# Recognizing an arginine-rich site on a DivIVA domain-containing protein

A surface that mixes arginines with aliphatic side chains poses a chemical problem: covering its nonpolar groups also draws water away from its charges. The site studied here, on a DivIVA domain-containing protein from Micromonosporaceae, was such a surface.

Target sequence: MSRDFVVVLRGYNRAEVDQVVALAEEALASGNSVSQAAARTAISEAGFSVALRGYDRGEVDQELARLLEKLG

Starting antibody Fv: VH: QVQLVESGGGVVRPGRSLRLSCAASGFTVGDSYMNWVRQAPGKGLEWVAYIEDDGSDKYYRDSVKGRFTISRDDSKNTLYLQMNSLRTEDTAVYYCARDREYEDGGYPLFIIMDVWGLGTTVTVSS VL: DIVMTQSPLSLSVTPGEPASISCRSSQSLVDEDGDNLLDWYLQKPGHSPQLLIYLNSNRYSGVPDRFSGSGSGTEYTLKISRVEAEDVGVYYCMQSYILPHTFGQGTKLEIK

Co-folded model of the target and the binder:
Amino acid sequence: MSRDFVVVLRGYNRAEVDQVVALAEEALASGNSVSQAAARTAISEAGFSVALRGYDRGEVDQELARLLEKLG
Amino acid sequence: QVQLVESGGGVVRPGRSLRLSCAASGFTVGDSYMNWVRQAPGKGLEWVAYIEDDGSDKYYRDSVKGRFTISRDDSKNTLYLQMNSLRTEDTAVYYCARDREYEDGGYPLFIIMDVWGLGTTVTVSS
Amino acid sequence: DIVMTQSPLSLSVTPGEPASISCRSSQSLVDEDGDNLLDWYLQKPGHSPQLLIYLNSNRYSGVPDRFSGSGSGTEYTLKISRVEAEDVGVYYCMQSYILPHTFGQGTKLEIK
Repeated sequence: MSRDFVVVLRGYNRAEVDQVVALAEEALASGNSVSQAAARTAISEAGFSVALRGYDRGEVDQELARLLEKLG
Repeated sequence: QVQLVESGGGVVRPGRSLRLSCAASGFTVGDSYMNWVRQAPGKGLEWVAYIEDDGSDKYYRDSVKGRFTISRDDSKNTLYLQMNSLRTEDTAVYYCARDREYEDGGYPLFIIMDVWGLGTTVTVSS
Repeated sequence: DIVMTQSPLSLSVTPGEPASISCRSSQSLVDEDGDNLLDWYLQKPGHSPQLLIYLNSNRYSGVPDRFSGSGSGTEYTLKISRVEAEDVGVYYCMQSYILPHTFGQGTKLEIK
């Protein structure tokens, strides 16, 4: 999925966010119940470091909530 | 012309509280990200916390989170650090410091802690 | 937290000689835009710190051109081409990439 988050000063670490989003999107595409459970855990336990330049935290939080809802 | 002056340091026993002030002149505190940095006697520098230019966002190093609160009063052009449940390892000179933001081609750029205050000393001992 | 390691921790220099201070980070300080998020500060004896170099290679206003920063990734160097008496103090590198910002231990520069 090509979802671009706005880059701001003092936002979520971009590499860390991309990793979690990619995991969730791969799980949804596969439909595999084990990978979907792992993705739900990754989102629920996600604690992103704050980078001096990073993704807007509100946009990331909103997208993760959307992905979590789709994962059931 | 830009100046930061800290005050409110002192000698206190463990478990007590202090409030540090950082009075700014030559710029508006509410237009800048502001930081606290500390230096234990004979030791190096340790970043403590920042507050965003509109005050909505704050970040603390783990060792002070839940005990220290950064804030500001725009009407007095003053930054504060409320320090609760003080420990001996909080003994340090405390500096406030300003970040500078600017844009290059519409992209946000920054200079971190380009102006520092004079420092105020906190001693936590029995 | 990103650990910053400076070397040497102490340096004694004859006036007019060059000096070199190294700073190593526990992870890359290059962000997605290609900037090296590493700054240098000087704390002269009895004074508060002052900014020397920001974003690895940019001299702050009023800093003499004998100071320069270089490096990339995890290894950075501050060089003073000819040390003067006013350069004495403790030099700190700091990473600004990930919060919390973290400093090296400091390098004390003295005149022989």

Binder residues are marked HC (heavy chain) or LC (light chain) and numbered sequentially along each chain. Each round mutated the best design so far, called the reference. All structures and binding outcomes were computed rather than measured.

## Round 1: HC Y107W, HC F110Y, LC I98H

HC Y107 lay against target R53, HC F110 against target L9, L52 and R53, and LC I98 against target S49 and A51. Our calculations indicated that the mutations disfavored complex formation. The variant could not be placed reliably on the target, so contacts offered no explanation.

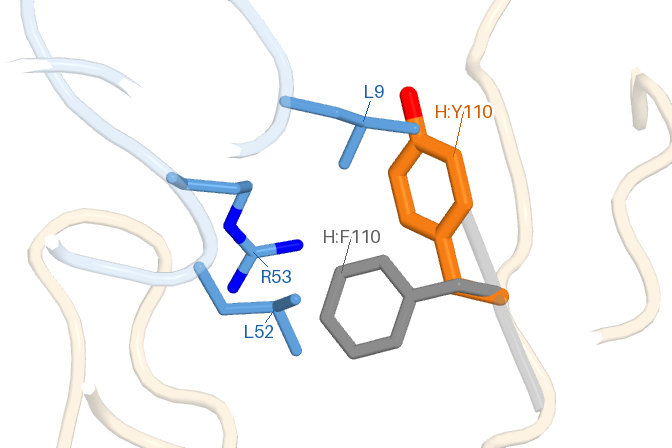
HC F110Y overlaid on the reference pose near target L9, L52 and R53, with the old side chain gray, the new one orange and target residues blue. Only one of the repeated predictions is pictured each time, with dashes for its possible hydrogen bonds; some don't hold up in repeat predictions, and the text doesn't count them.

## Round 2: HC P108H

HC P108, in CDR-H3, rested on target L9. Histidine, when placed in the reference, shifted predicted binding unfavorably. No dependable complex emerged, but proline may have held the loop in a shape that the larger, more polar histidine did not support.

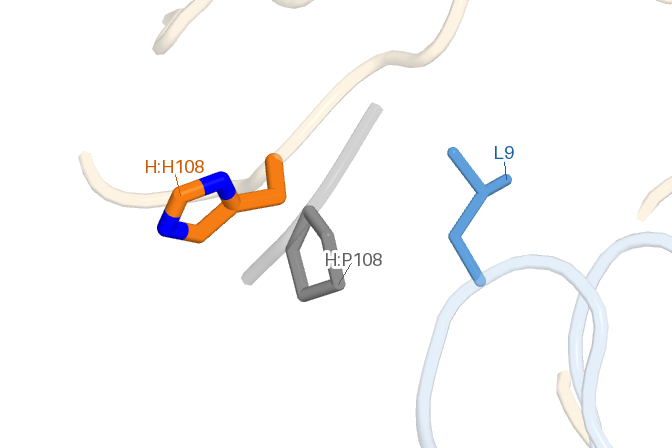
HC P108H beside target L9.

## Round 3: LC E32K

LC E32, in CDR-L1, lay against target R14 and formed a salt bridge with it. Put simply, lysine was predicted to make the binder stick less tightly. The bound geometry was uncertain, though reversing the charge probably turned attraction into repulsion.

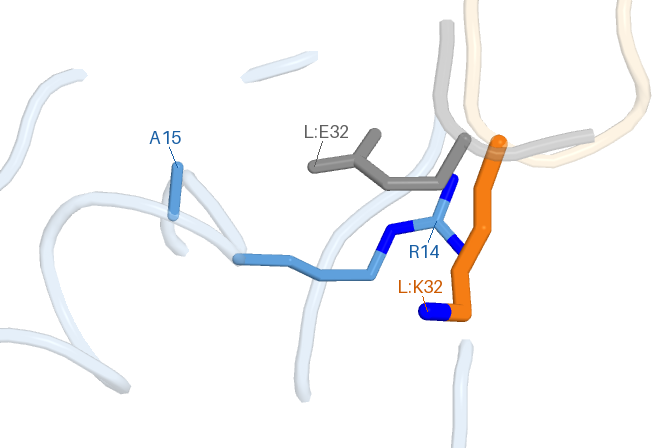
LC E32K overlaid on the reference pose near target R14 and A15.

## Round 4: HC D57H, HC I111L, LC Y97R

HC D57 formed a salt bridge with target R57, HC I111 had no steady contact, and LC Y97 shared a backbone hydrogen bond with target L52. Our calculations indicated that the mutations favored complex formation, and this variant became the reference.

HC H57 packed against target R57, HC L111 reached target L9 and L52, and LC R97 kept the backbone bond while adding one to target R10. Elsewhere, HC Y59 hydrogen-bonded to target R57, and HC Y107 and P108 met target V7. HC D99 lost its salt bridge to target R10, and HC F110 left target L9 and L52. The rearranged packing may have outweighed these losses, although no mutation could be credited alone.

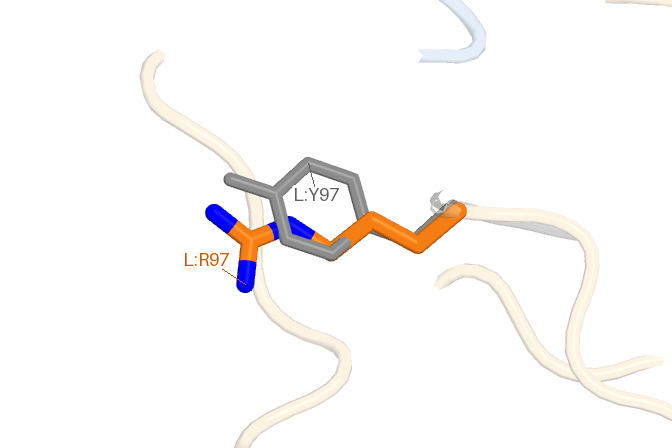
LC Y97R, with no target residue close enough to be drawn.

## Round 5: HC Y102R

HC Y102 made no lasting contact with the target. In the reference, arginine here shifted modelled binding unfavorably. It found no partner either, but HC Y107 lost target V7 and HC P108 lost target V7 and V8, while HC L109 gained target L9. The cost was probably indirect, through a change in CDR-H3 shape.

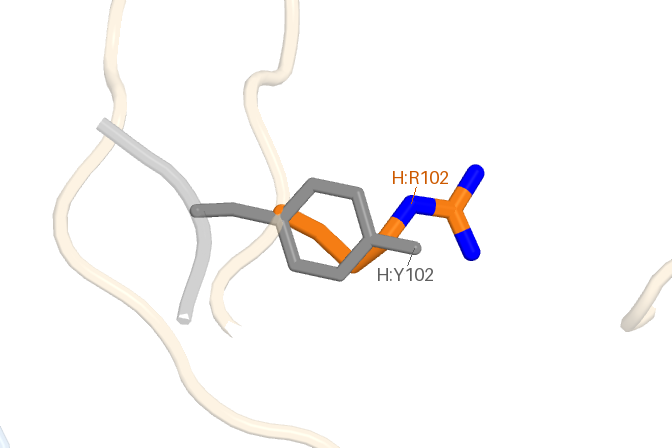
HC Y102R, with no target residue close enough to be drawn.

## Round 6: HC Y107E, LC D33Y, LC S96Q

HC Y107 touched target V7, LC D33 formed salt bridges with target R14 and R53, and LC S96 made a backbone hydrogen bond to target R10. The mutated binder was predicted to stick far less tightly. It had no trustworthy placement, and removal of the carboxylate was a plausible cause that this combination could not isolate.

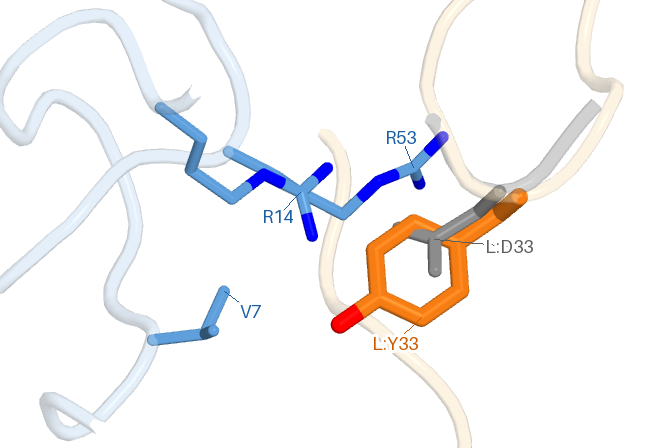
LC D33Y overlaid on the reference pose near target V7, R14 and R53.

## Round 7: LC L37I

LC L37 packed against target L52. Our calculations indicated that isoleucine favored complex formation, and it was carried forward. LC I37 kept that contact, and HC H57 gained a hydrogen bond to target R57. Branching closer to the backbone may have improved the fit, though the contacts did not explain the link to the heavy chain.

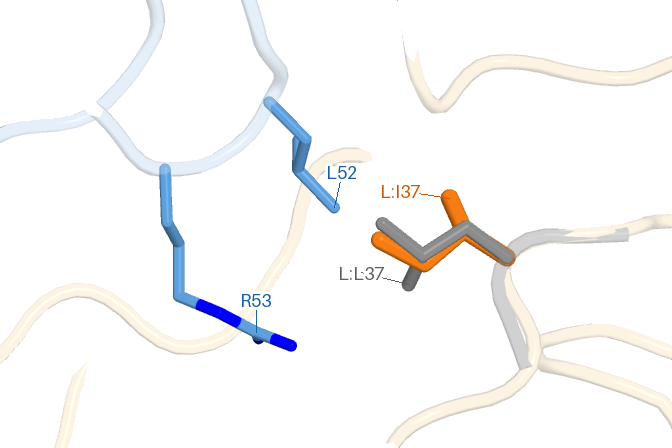
LC L37I beside target L52 and R53.

## Round 8: LC D31W

LC D31 formed salt bridges with target R14 and R53. Tryptophan, when placed in the reference, shifted predicted binding very unfavorably. No reliable complex was obtained. A bulky, neutral ring presumably left the arginines less well compensated and may also have crowded them.

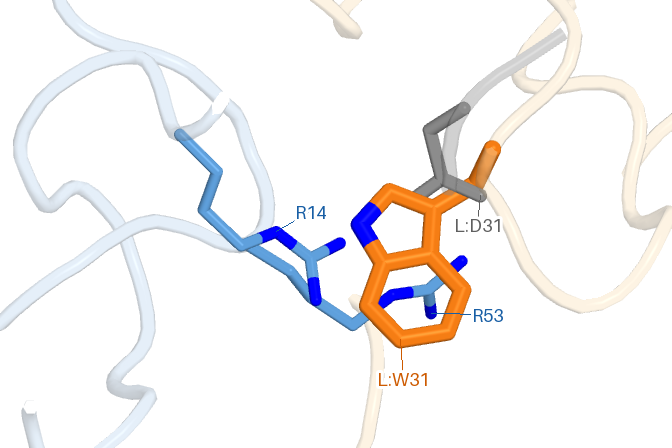
LC D31W overlaid on the reference pose near target R14 and R53.

## Round 9: HC Y33F, LC E32D, LC S96A

HC Y33 lay against target R10, LC E32 paired with target R14, and LC S96 made a backbone hydrogen bond to target R10. In short, the mutations were predicted to loosen binding.

Each new residue preserved these contacts. However, HC P108 lost target V7, V8 and L9, while HC L109 gained target L9. That rearrangement or the shorter reach of aspartate might have mattered, but the cause remained unresolved.

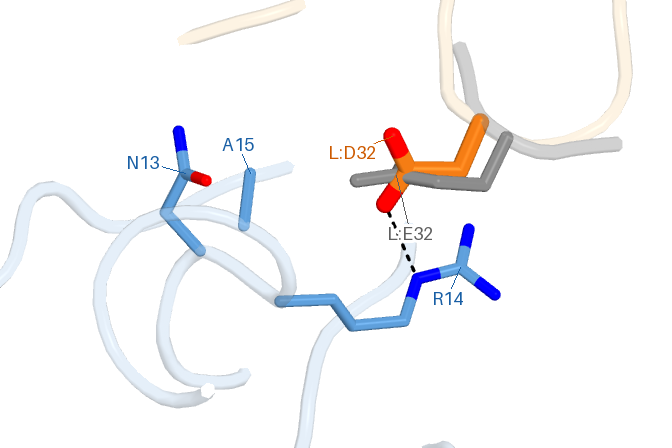
LC E32D beside target N13, R14 and A15.

## Round 10: HC Y59E, HC Y102V, LC D31S

HC Y59 touched target V50 and hydrogen-bonded to target R57, HC Y102 grazed target L9, and LC D31 paired with target R14 and R53. Our calculations indicated that the mutations strongly disfavored complex formation. The geometry was unresolved. As in round 8, losing LC D31 was a likely contributor, possibly compounded by losing the HC Y59 ring.

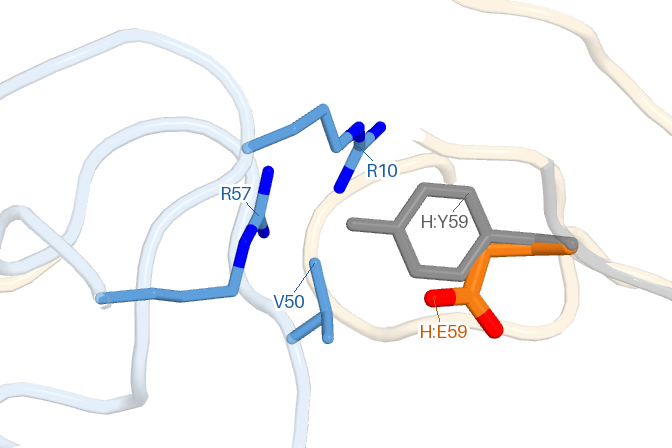
HC Y59E overlaid on the reference pose near target R10, V50 and R57.

## Round 11: HC Y33F, HC Y107I, LC H101L

HC Y33 rested on target R10 and HC Y107 on target V7, while LC H101 only brushed target R10. Together, the mutations shifted computed binding favorably, giving a new reference.

HC F33 contacted target L9 as well as R10, whereas HC I107 and LC L101 merely grazed target R53 and R10, respectively. HC P108 exchanged its packing against target V7, V8 and L9 for a backbone hydrogen bond to target R53. HC L109 gained target L9, and LC S96 added a hydrogen bond to target R10. The benefit may have come from resettled loops. Since HC Y33F also appeared in the unfavorable round 9, it could not be credited alone.

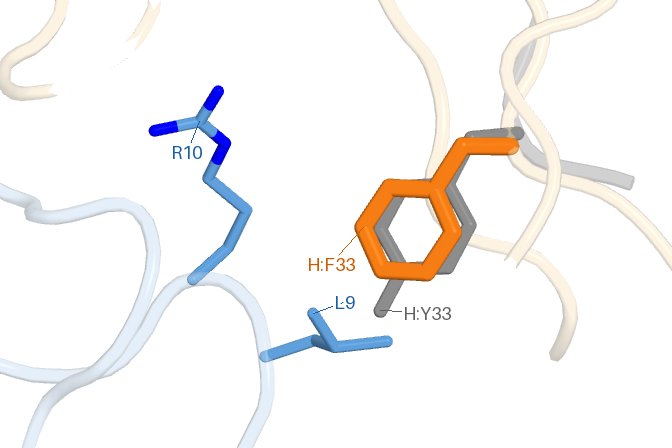
HC Y33F beside target L9 and R10.

## Round 12: HC L109A, HC L111F, LC S96K

HC L109 touched target V7, L9 and R53, HC L111 covered target L9 and L52, and LC S96 hydrogen-bonded to target R10. Put simply, the variant was predicted to stick less tightly.

HC A109 retained only target L9 and a backbone bond to target R53, while HC F111 kept its predecessor's partners. LC K96 retained just the backbone bond to target R10, LC R97 regained one, and LC D31 lost its salt bridge to target R14. Reduced packing, added bulk or a positive charge near target R10 could each have contributed.

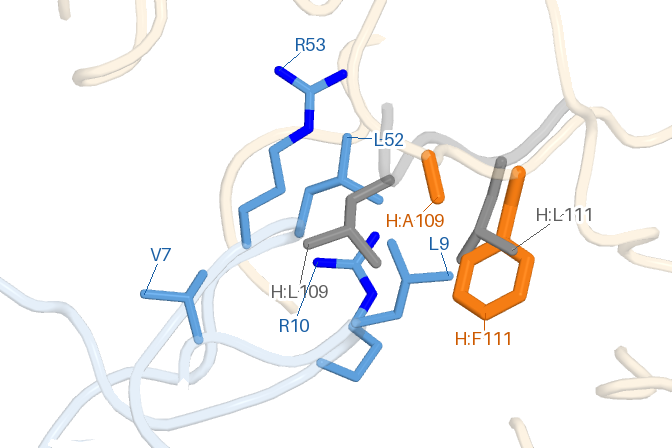
HC L109A and HC L111F among target V7, L9, R10, L52 and R53.

## Round 13: HC L109A, LC S96A, LC R97Y

HC L109 and LC S96 began with the same contacts as in round 12, and LC R97 shared a backbone hydrogen bond with target L52. Our calculations indicated that the mutations were roughly neutral toward complex formation, and the reference was retained.

HC A109 again lost packing, and LC A96 kept only the backbone bond to target R10. LC Y97 preserved the bond to target L52, touched target A51 and added a backbone bond to target R10. Either these gains offset the losses, or HC L109A cost little and the other mutations accounted for round 12.

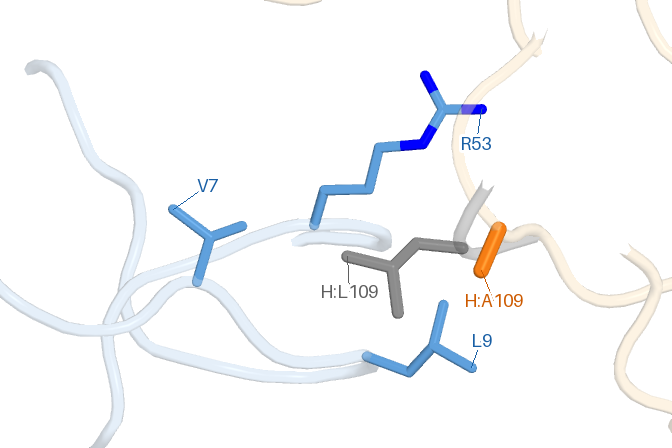
HC L109A beside target V7, L9 and R53.

## Round 14: HC Y50V, HC L109T, LC S96T

HC Y50 and LC S96 engaged target R10, while HC L109 lay against target V7, L9 and R53. Placed in the reference, the mutations shifted predicted binding very unfavorably.

The binder adopted a different pose. HC V50 had no steady partner, and HC T109 and LC T96 made backbone hydrogen bonds to target R10 and R53, respectively. Loss of aromatic and aliphatic packing may have undermined the original arrangement.

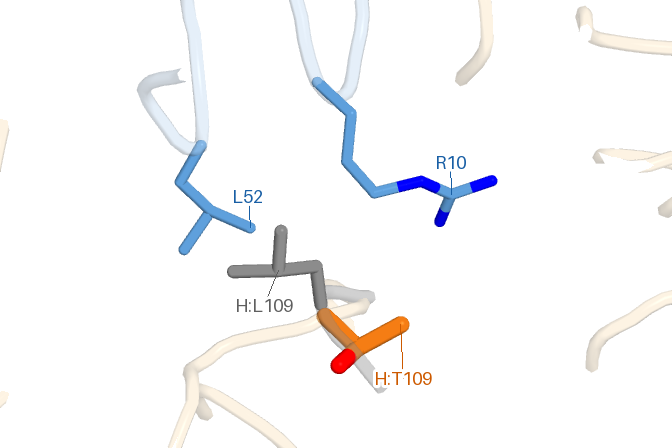
HC L109T near target R10 and L52, with the old binder overlaid on the new pose.

## Round 15: HC H57Q, HC Y59F, LC L99E

HC H57 and Y59 hydrogen-bonded to target R57, while LC L99 touched target R10 and V50 and bonded to the latter's backbone. The mutated binder was predicted to stick far less tightly.

In an altered pose, HC Q57 met target R14, HC F59 lacked steady contact, and LC E99 engaged target V7 and formed a salt bridge with target R53. That ion pair apparently could not replace the lost contacts around target V50 and R57.

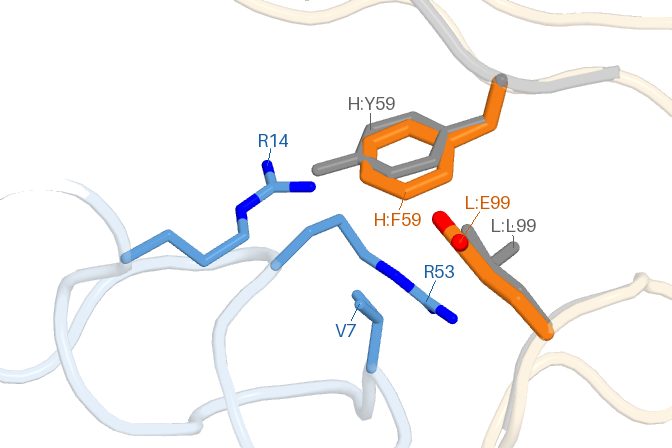
LC L99E and HC Y59F with target V7, R14 and R53, the old binder overlaid on the new pose.

## The resulting design and the preferences of the site

The best design came from round 11 and carried HC Y33F, D57H, Y107I and I111L with LC L37I, Y97R and H101L. It was predicted to bind far better than the start, with a confidently modelled interface.

Final sequence: VH: QVQLVESGGGVVRPGRSLRLSCAASGFTVGDSFMNWVRQAPGKGLEWVAYIEDDGSHKYYRDSVKGRFTISRDDSKNTLYLQMNSLRTEDTAVYYCARDREYEDGGIPLFLIMDVWGLGTTVTVSS VL: DIVMTQSPLSLSVTPGEPASISCRSSQSLVDEDGDNILDWYLQKPGHSPQLLIYLNSNRYSGVPDRFSGSGSGTEYTLKISRVEAEDVGVYYCMQSRILPLTFGQGTKLEIK

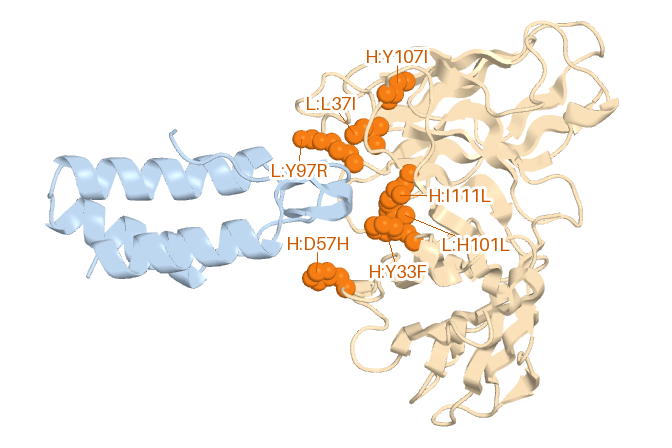
The final complex, with the target pale blue, the binder pale orange and side chains differing from the start as orange spheres.

The predictions favored an acidic CDR-L1, with LC D31, E32, D33 and D35 facing target R14 and R53. Rings suited the other arginines: HC F33 and Y50 lay against target R10, while HC H57 and Y59 engaged target R57 alongside a salt bridge from HC E52. Aliphatic side chains covered the nonpolar patch, with HC L109 and L111 on target L9, HC L111 and LC I37 on target L52, and LC I98 and L99 on target A51 and V50. Backbone hydrogen bonds from LC R97 and L99 aligned CDR-L3 with that target loop.

Single mutations argued against a bulky neutral residue at LC 31, a positive charge at LC 32 or HC 102, and histidine in place of HC P108. Combined mutations suggested, less directly, keeping the tyrosines at HC 50 and 59 and avoiding charge at LC 99. Overall, the predictions favored preserving the acidic loop while refining the nonpolar packing beside it.